Researcher: The target is gamma-glutamylcyclotransferase from Cyanophyceae, with this sequence: MNMQSIHKCEQKITNQKLHNVFAYGSNLNPMRLRSRLRNWDGSYQLASLPGYELRFNMFAEQQRVGANIVPHPTRHVRGIIIQLDEIDLFELDKYEGHPILYQRVEVKVNLDNTSRMNAYTYVAQPQWITEGLLPTVDYLEHIINGALVCGLPADYIQAIQKLGTILRRN

The starting minibinder is: MEEEEDRREIKVFIMKIWRMIYKLLKSGFDDEELDKLWLRLYRAAEYINKGEFEESFRILIALYERLKRLLEEIDEDDE

How does it sit?

Modeller: The structures here are modelled, so every effect on binding is a prediction rather than a measurement. On the binder's first helix, Met15 lies against target Phe59, Ala60, Leu101 and Trp128, while Trp18 meets Tyr95, Gly97 and Leu101. The second helix covers target Pro99 and Ile100, and its Asp31 and Asp35 pair with target Arg38 and Lys94 respectively.

Researcher: What does R19S do?

Modeller: It scores below the starting design. Binder Arg19, on the first helix, forms a salt bridge with target Glu61 and a hydrogen bond to the Ala60 backbone. The serine variant has no reliable pose, which suggests that arginine's reach and charge help anchor this helix.

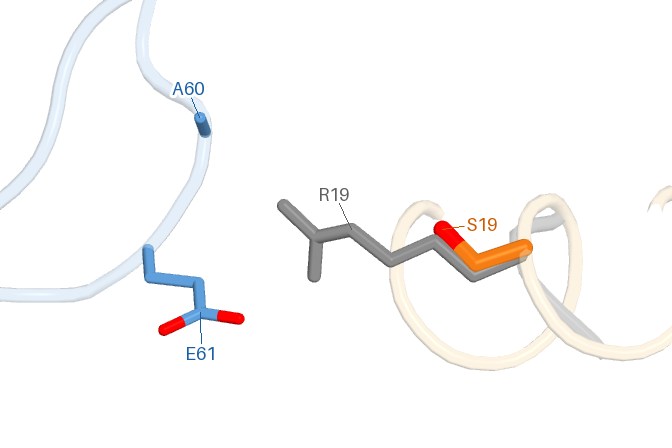
R19S laid onto the earlier pose near target Ala60 and Glu61, with the old side chain gray, the new orange and target residues blue. In every panel, a dashed line is a polar contact in that particular model; only those that persist from model to model count as bonds in the text.

Researcher: And V12E?

Modeller: Predicted affinity increases, making this the current lead. Both side chains rest on target Phe59, so that contact hardly explains the gain. Elsewhere, binder Tyr22 reaches target Lys94 and binder Lys26 bonds to the target's Ser35 backbone, while binder Tyr42 loses its bond to target His98.

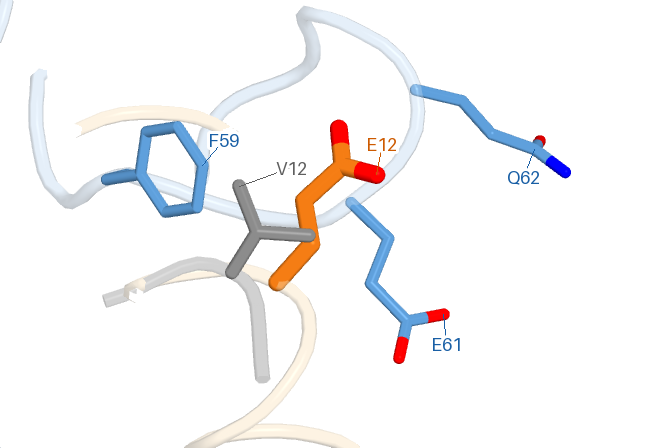
V12E with target Phe59, Glu61 and Gln62.

Researcher: How about L25M+W38Y+Y47S?

Modeller: It comes out ahead in the prediction, and all three are kept. On the second helix, binder Trp38 leans on target Lys94, whereas tyrosine lies along Gly97, His98 and Ile100 and hydrogen-bonds to the Gly97 and His98 backbone. Binder Met25 touches target Lys94 as leucine does, and position 47 stays off the interface. The tyrosine is a plausible cause, but is not isolated here.

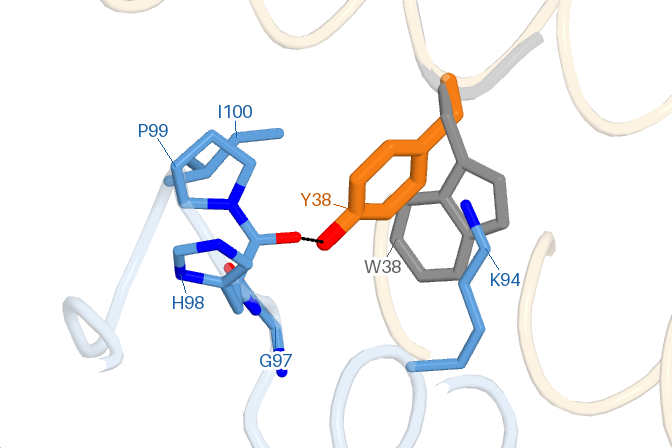
W38Y with target Lys94 and Gly97 through Ile100.

Researcher: What happens with W18H+Y38M+N49D?

Modeller: Predicted binding is about the same, so the current lead stays. Binder His18 gives up target Tyr95 but bonds to the backbone of Gly97 as well as Lys94. Binder Met38 only grazes the target, and Asp49 keeps asparagine's bond to target Gln127. Gains and losses may cancel.

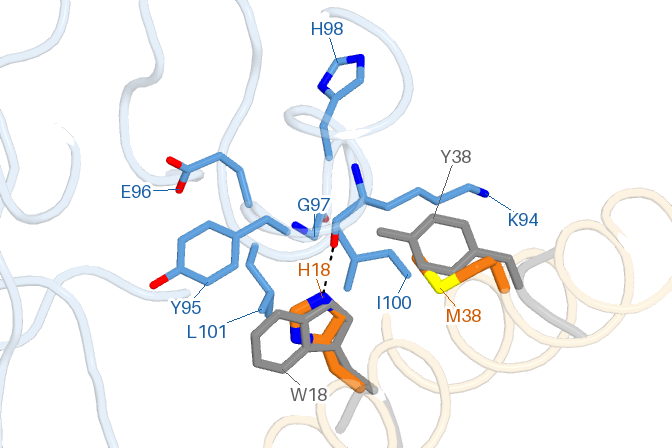
W18H and Y38M with target Lys94 through His98, Ile100 and Leu101.

Researcher: And D31K?

Modeller: The variant is far less likely to bind, by the model. Binder Asp31 has no steady partner in the current lead, but lysine there brushes target Ser35, Arg36, Arg38 and Lys94. Putting a positive charge beside that basic patch probably causes repulsion. Binder Tyr22 and Asn49 also lose contacts.

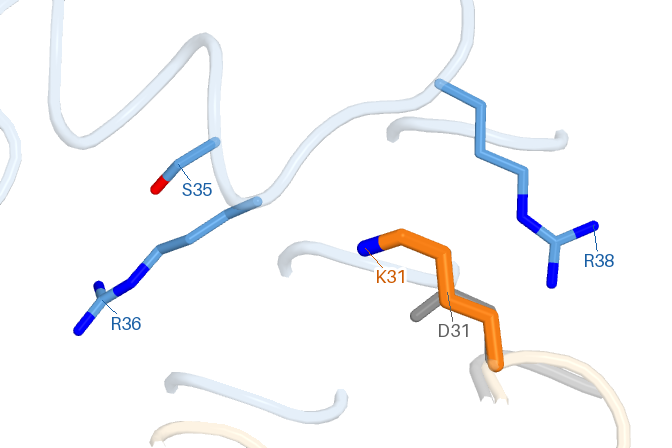
D31K near target Ser35, Arg36 and Arg38, with the old binder laid onto the new pose.

Researcher: What about M15L?

Modeller: Predicted binding is improved, and this becomes the current lead. Binder Leu15 keeps methionine's contacts with target Phe59, Leu101 and Trp128, and touches Ala60 instead of Glu61. A branched, less flexible side chain may fit this hydrophobic patch more snugly.

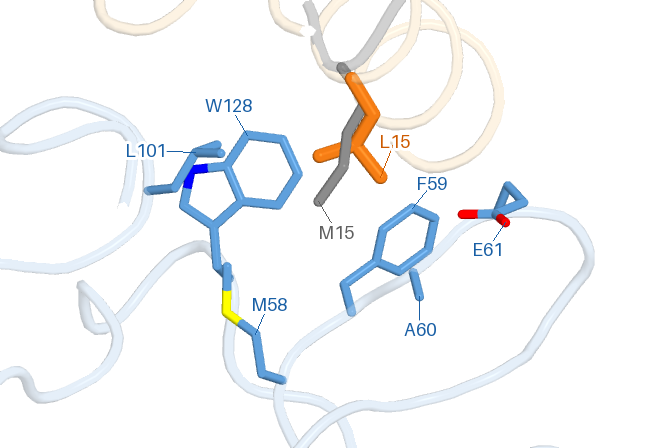
M15L with target Met58 through Glu61, Leu101 and Trp128.

Researcher: And D30E?

Modeller: It scores level with the current lead and is not kept. Neither acid, in the binder's loop, makes lasting contact with the target.

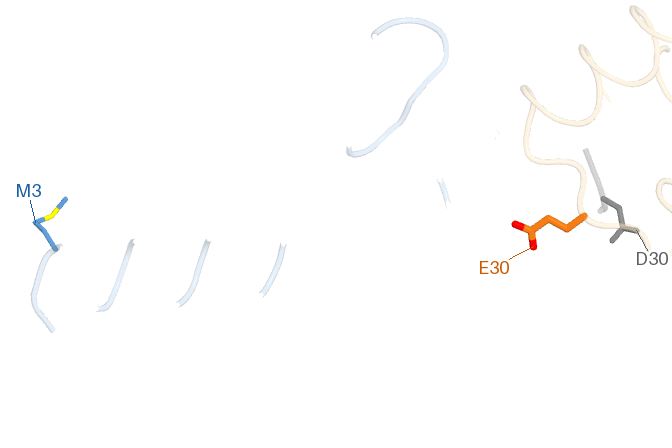
D30E with target Met3.

Researcher: How does K11H+D31F+Y38V fare?

Modeller: Predicted affinity decreases sharply, with no reliable pose. The replacements remove binder Lys11, which lies on target Phe59 and Trp128 and bonds to the Gln127 backbone, along with the charge of Asp31 and the ring of Tyr38. The blame cannot be divided among them.

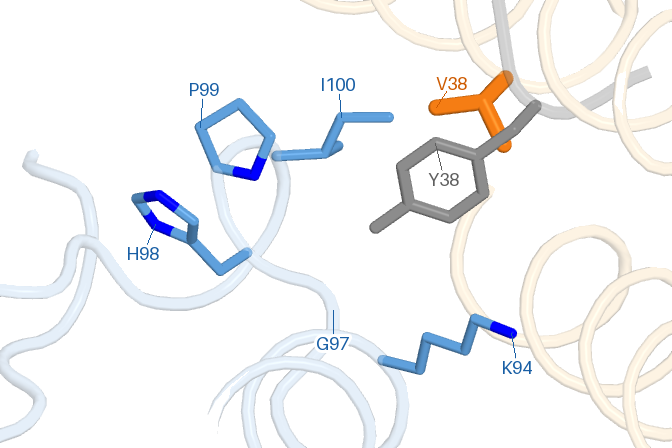
Y38V with target Lys94 and Gly97 through Ile100.

Researcher: And Y38T?

Modeller: It falls far behind in the prediction. Threonine barely reaches target Ile100 and loses tyrosine's bonds to Gly97 and His98. Binder Glu12 and Trp18 also lose their bonds to the backbone of target Gln62 and Lys94 respectively. Threonine is probably too short to span the gap to the target's loop.

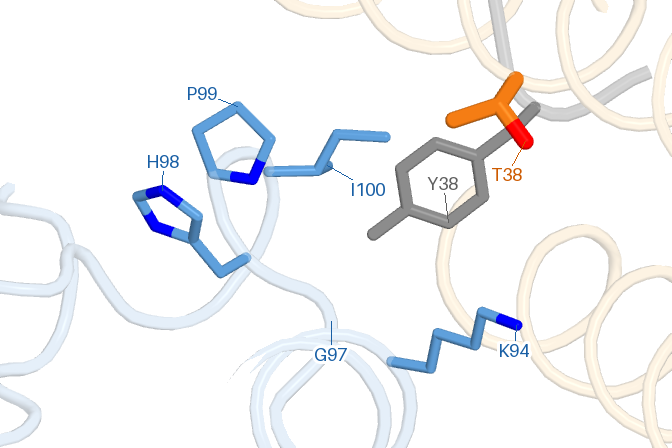
Y38T with target Lys94 and Gly97 through Ile100.

Researcher: What does Y22V do?

Modeller: It scores above the current lead and takes its place. Binder Val22 keeps target Tyr95 but lets go of Lys94, while binder Met25 and Lys26 now reach Tyr95 too. The smaller side chain may let the first helix settle closer, even though Lys26 ends up near the like charge of target Arg36.

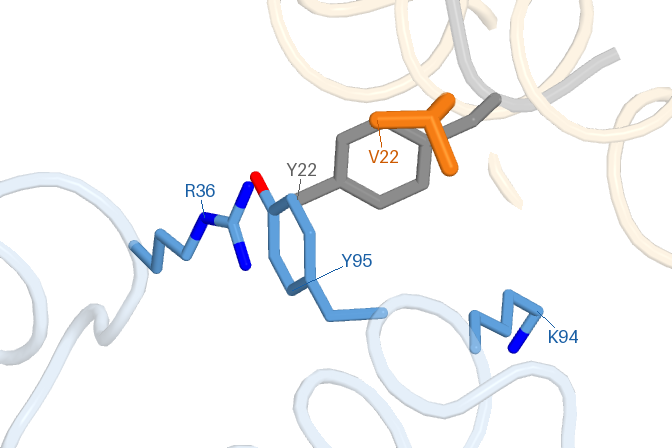
Y22V with target Arg36, Lys94 and Tyr95.

Researcher: And W18H+E33K+A45S?

Modeller: Predicted binding is essentially unchanged, so none is kept. Binder His18 holds the bond to the target's Lys94 backbone and still touches Gly97 and Leu101, though not Tyr95. Binder Ser45 meets target Ile100 more lightly than alanine, and position 33 has no steady contact. A smaller ring seems tolerable at 18.

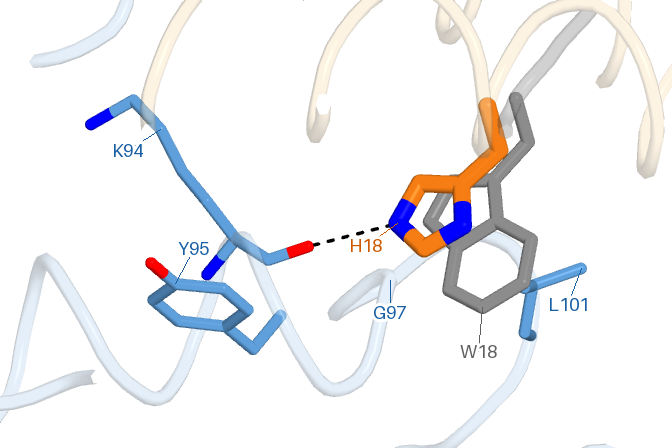
W18H with target Lys94, Tyr95, Gly97 and Leu101.

Researcher: How about R8K+E12L+Y38M?

Modeller: It comes out even in the prediction, and the current lead stands. Binder Lys8 loses arginine's faint touch on target Phe59. Binder Leu12 trades the bond to target Gln62 for packing against Phe59, Glu61 and Gln62. Binder Met38 lacks tyrosine's hydrogen bonds but reaches target Lys94 and Gly97, so length may partly substitute for them.

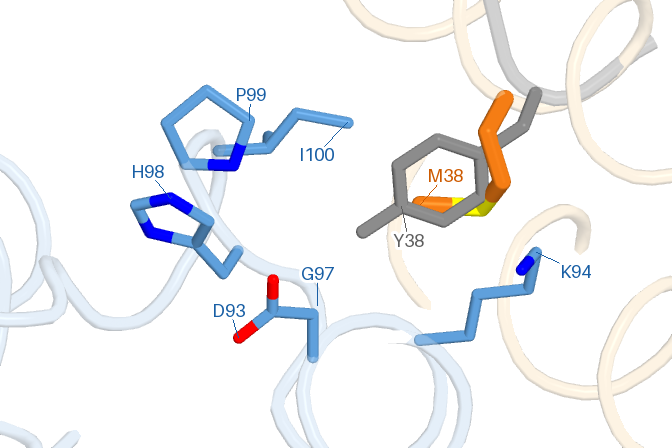
Y38M with target Asp93, Lys94 and Gly97 through Ile100.

Researcher: And K26H+L34M+Y38F?

Modeller: Predicted binding is reduced. Binder Phe38 keeps most of the packing but, lacking a hydroxyl, loses the bonds to target Gly97 and His98. Binder Met34 loses leucine's contact with target Lys94, while binder His26 rests on target Ser35 and Tyr95. Since the methionine variants hold level without those bonds, the hydroxyl may not be the whole explanation.

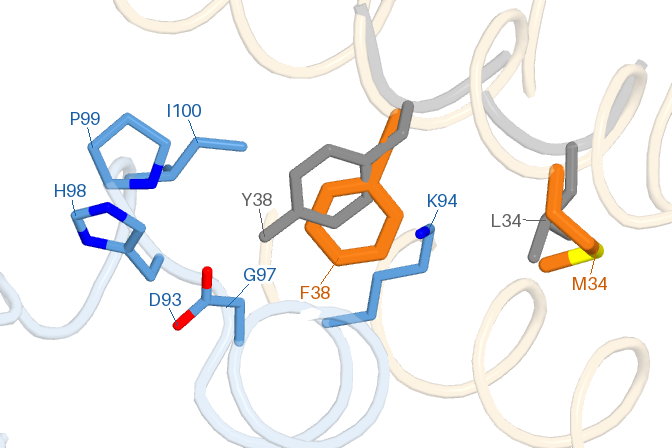
Y38F and L34M with target Asp93, Lys94 and Gly97 through Ile100.

Researcher: What about K26D?

Modeller: It is about as likely to bind, by the model, and is not kept. Binder Asp26 turns a like-charge encounter with target Arg36 into a salt bridge and hydrogen-bonds to Tyr95. Binder Leu34 loses target Lys94, which may offset that.

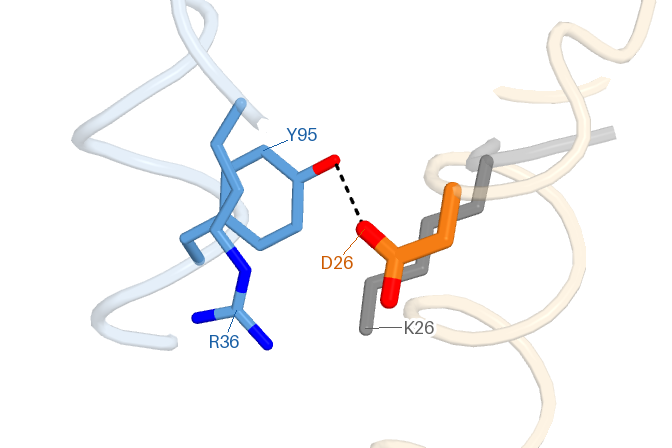
K26D with target Arg36 and Tyr95.

Researcher: And R8L?

Modeller: Predicted affinity holds steady, so arginine stays. Binder Leu8 sits against target Phe59 where arginine only skims it, but this contact apparently adds little.

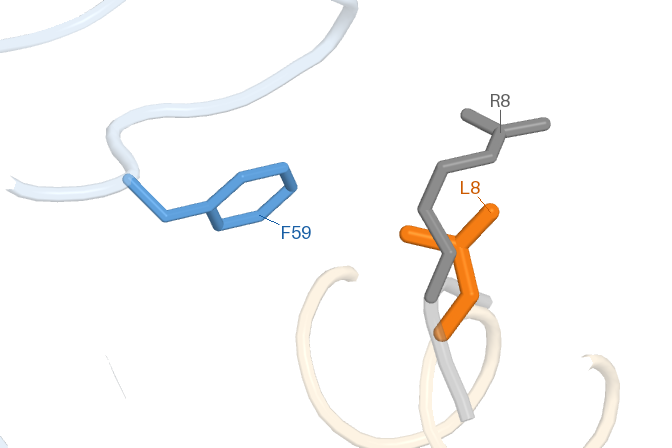
R8L with target Phe59.

Researcher: What does Y38T do in the current lead?

Modeller: It scores far below. Threonine keeps none of tyrosine's contacts with target Lys94, Gly97, His98 and Ile100, and binder Glu12 again loses its bond to target Gln62. Too little reach remains the likely cause.

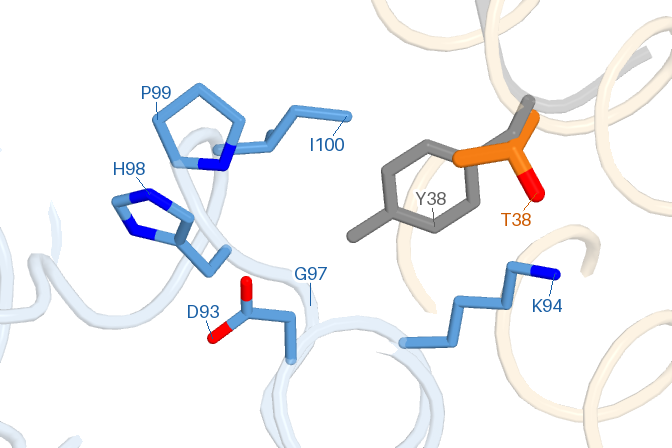
Y38T with target Asp93, Lys94 and Gly97 through Ile100.

Researcher: Which design is best overall?

Modeller: The one carrying V12E+M15L+Y22V+L25M+W38Y+Y47S, which has a confidently modelled interface and far better predicted binding than the start: MEEEEDRREIKEFILKIWRMIVKLMKSGFDDEELDKLYLRLYRAAESINKGEFEESFRILIALYERLKRLLEEIDEDDE

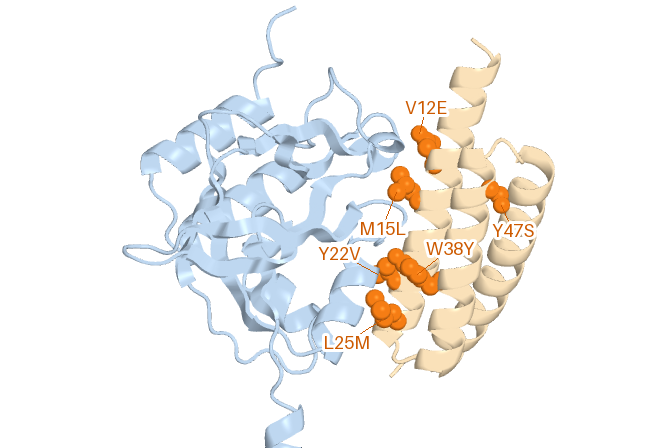
The final complex, with the target pale blue, the binder pale orange and side chains that differ from the start as orange spheres.

Researcher: So what does this target want from a binder?

Modeller: The predictions favor leucine at binder position 15, against target Phe59, Ala60, Leu101 and Trp128, and a compact valine at 22, against target Tyr95. Position 18 suits a ring that can donate a hydrogen bond to the target's Lys94 backbone. Position 38 needs a side chain long enough to reach the target's loop around Gly97: tyrosine serves well, and methionine is tolerated in combinations. Binder Leu41, Tyr42 and Ala45 cover target Ile100, and binder Lys11 and Ile14 cover target Trp128, though none is varied alone.

Around that core, the predictions favor arginine at binder 19, facing target Glu61, glutamate over valine at 12, and aspartate at 31, beside the target's basic patch. They argue against shortening 19 or 38 and against a positive charge at 31. Extra contacts at 8 and 26 bring no predicted gain by themselves.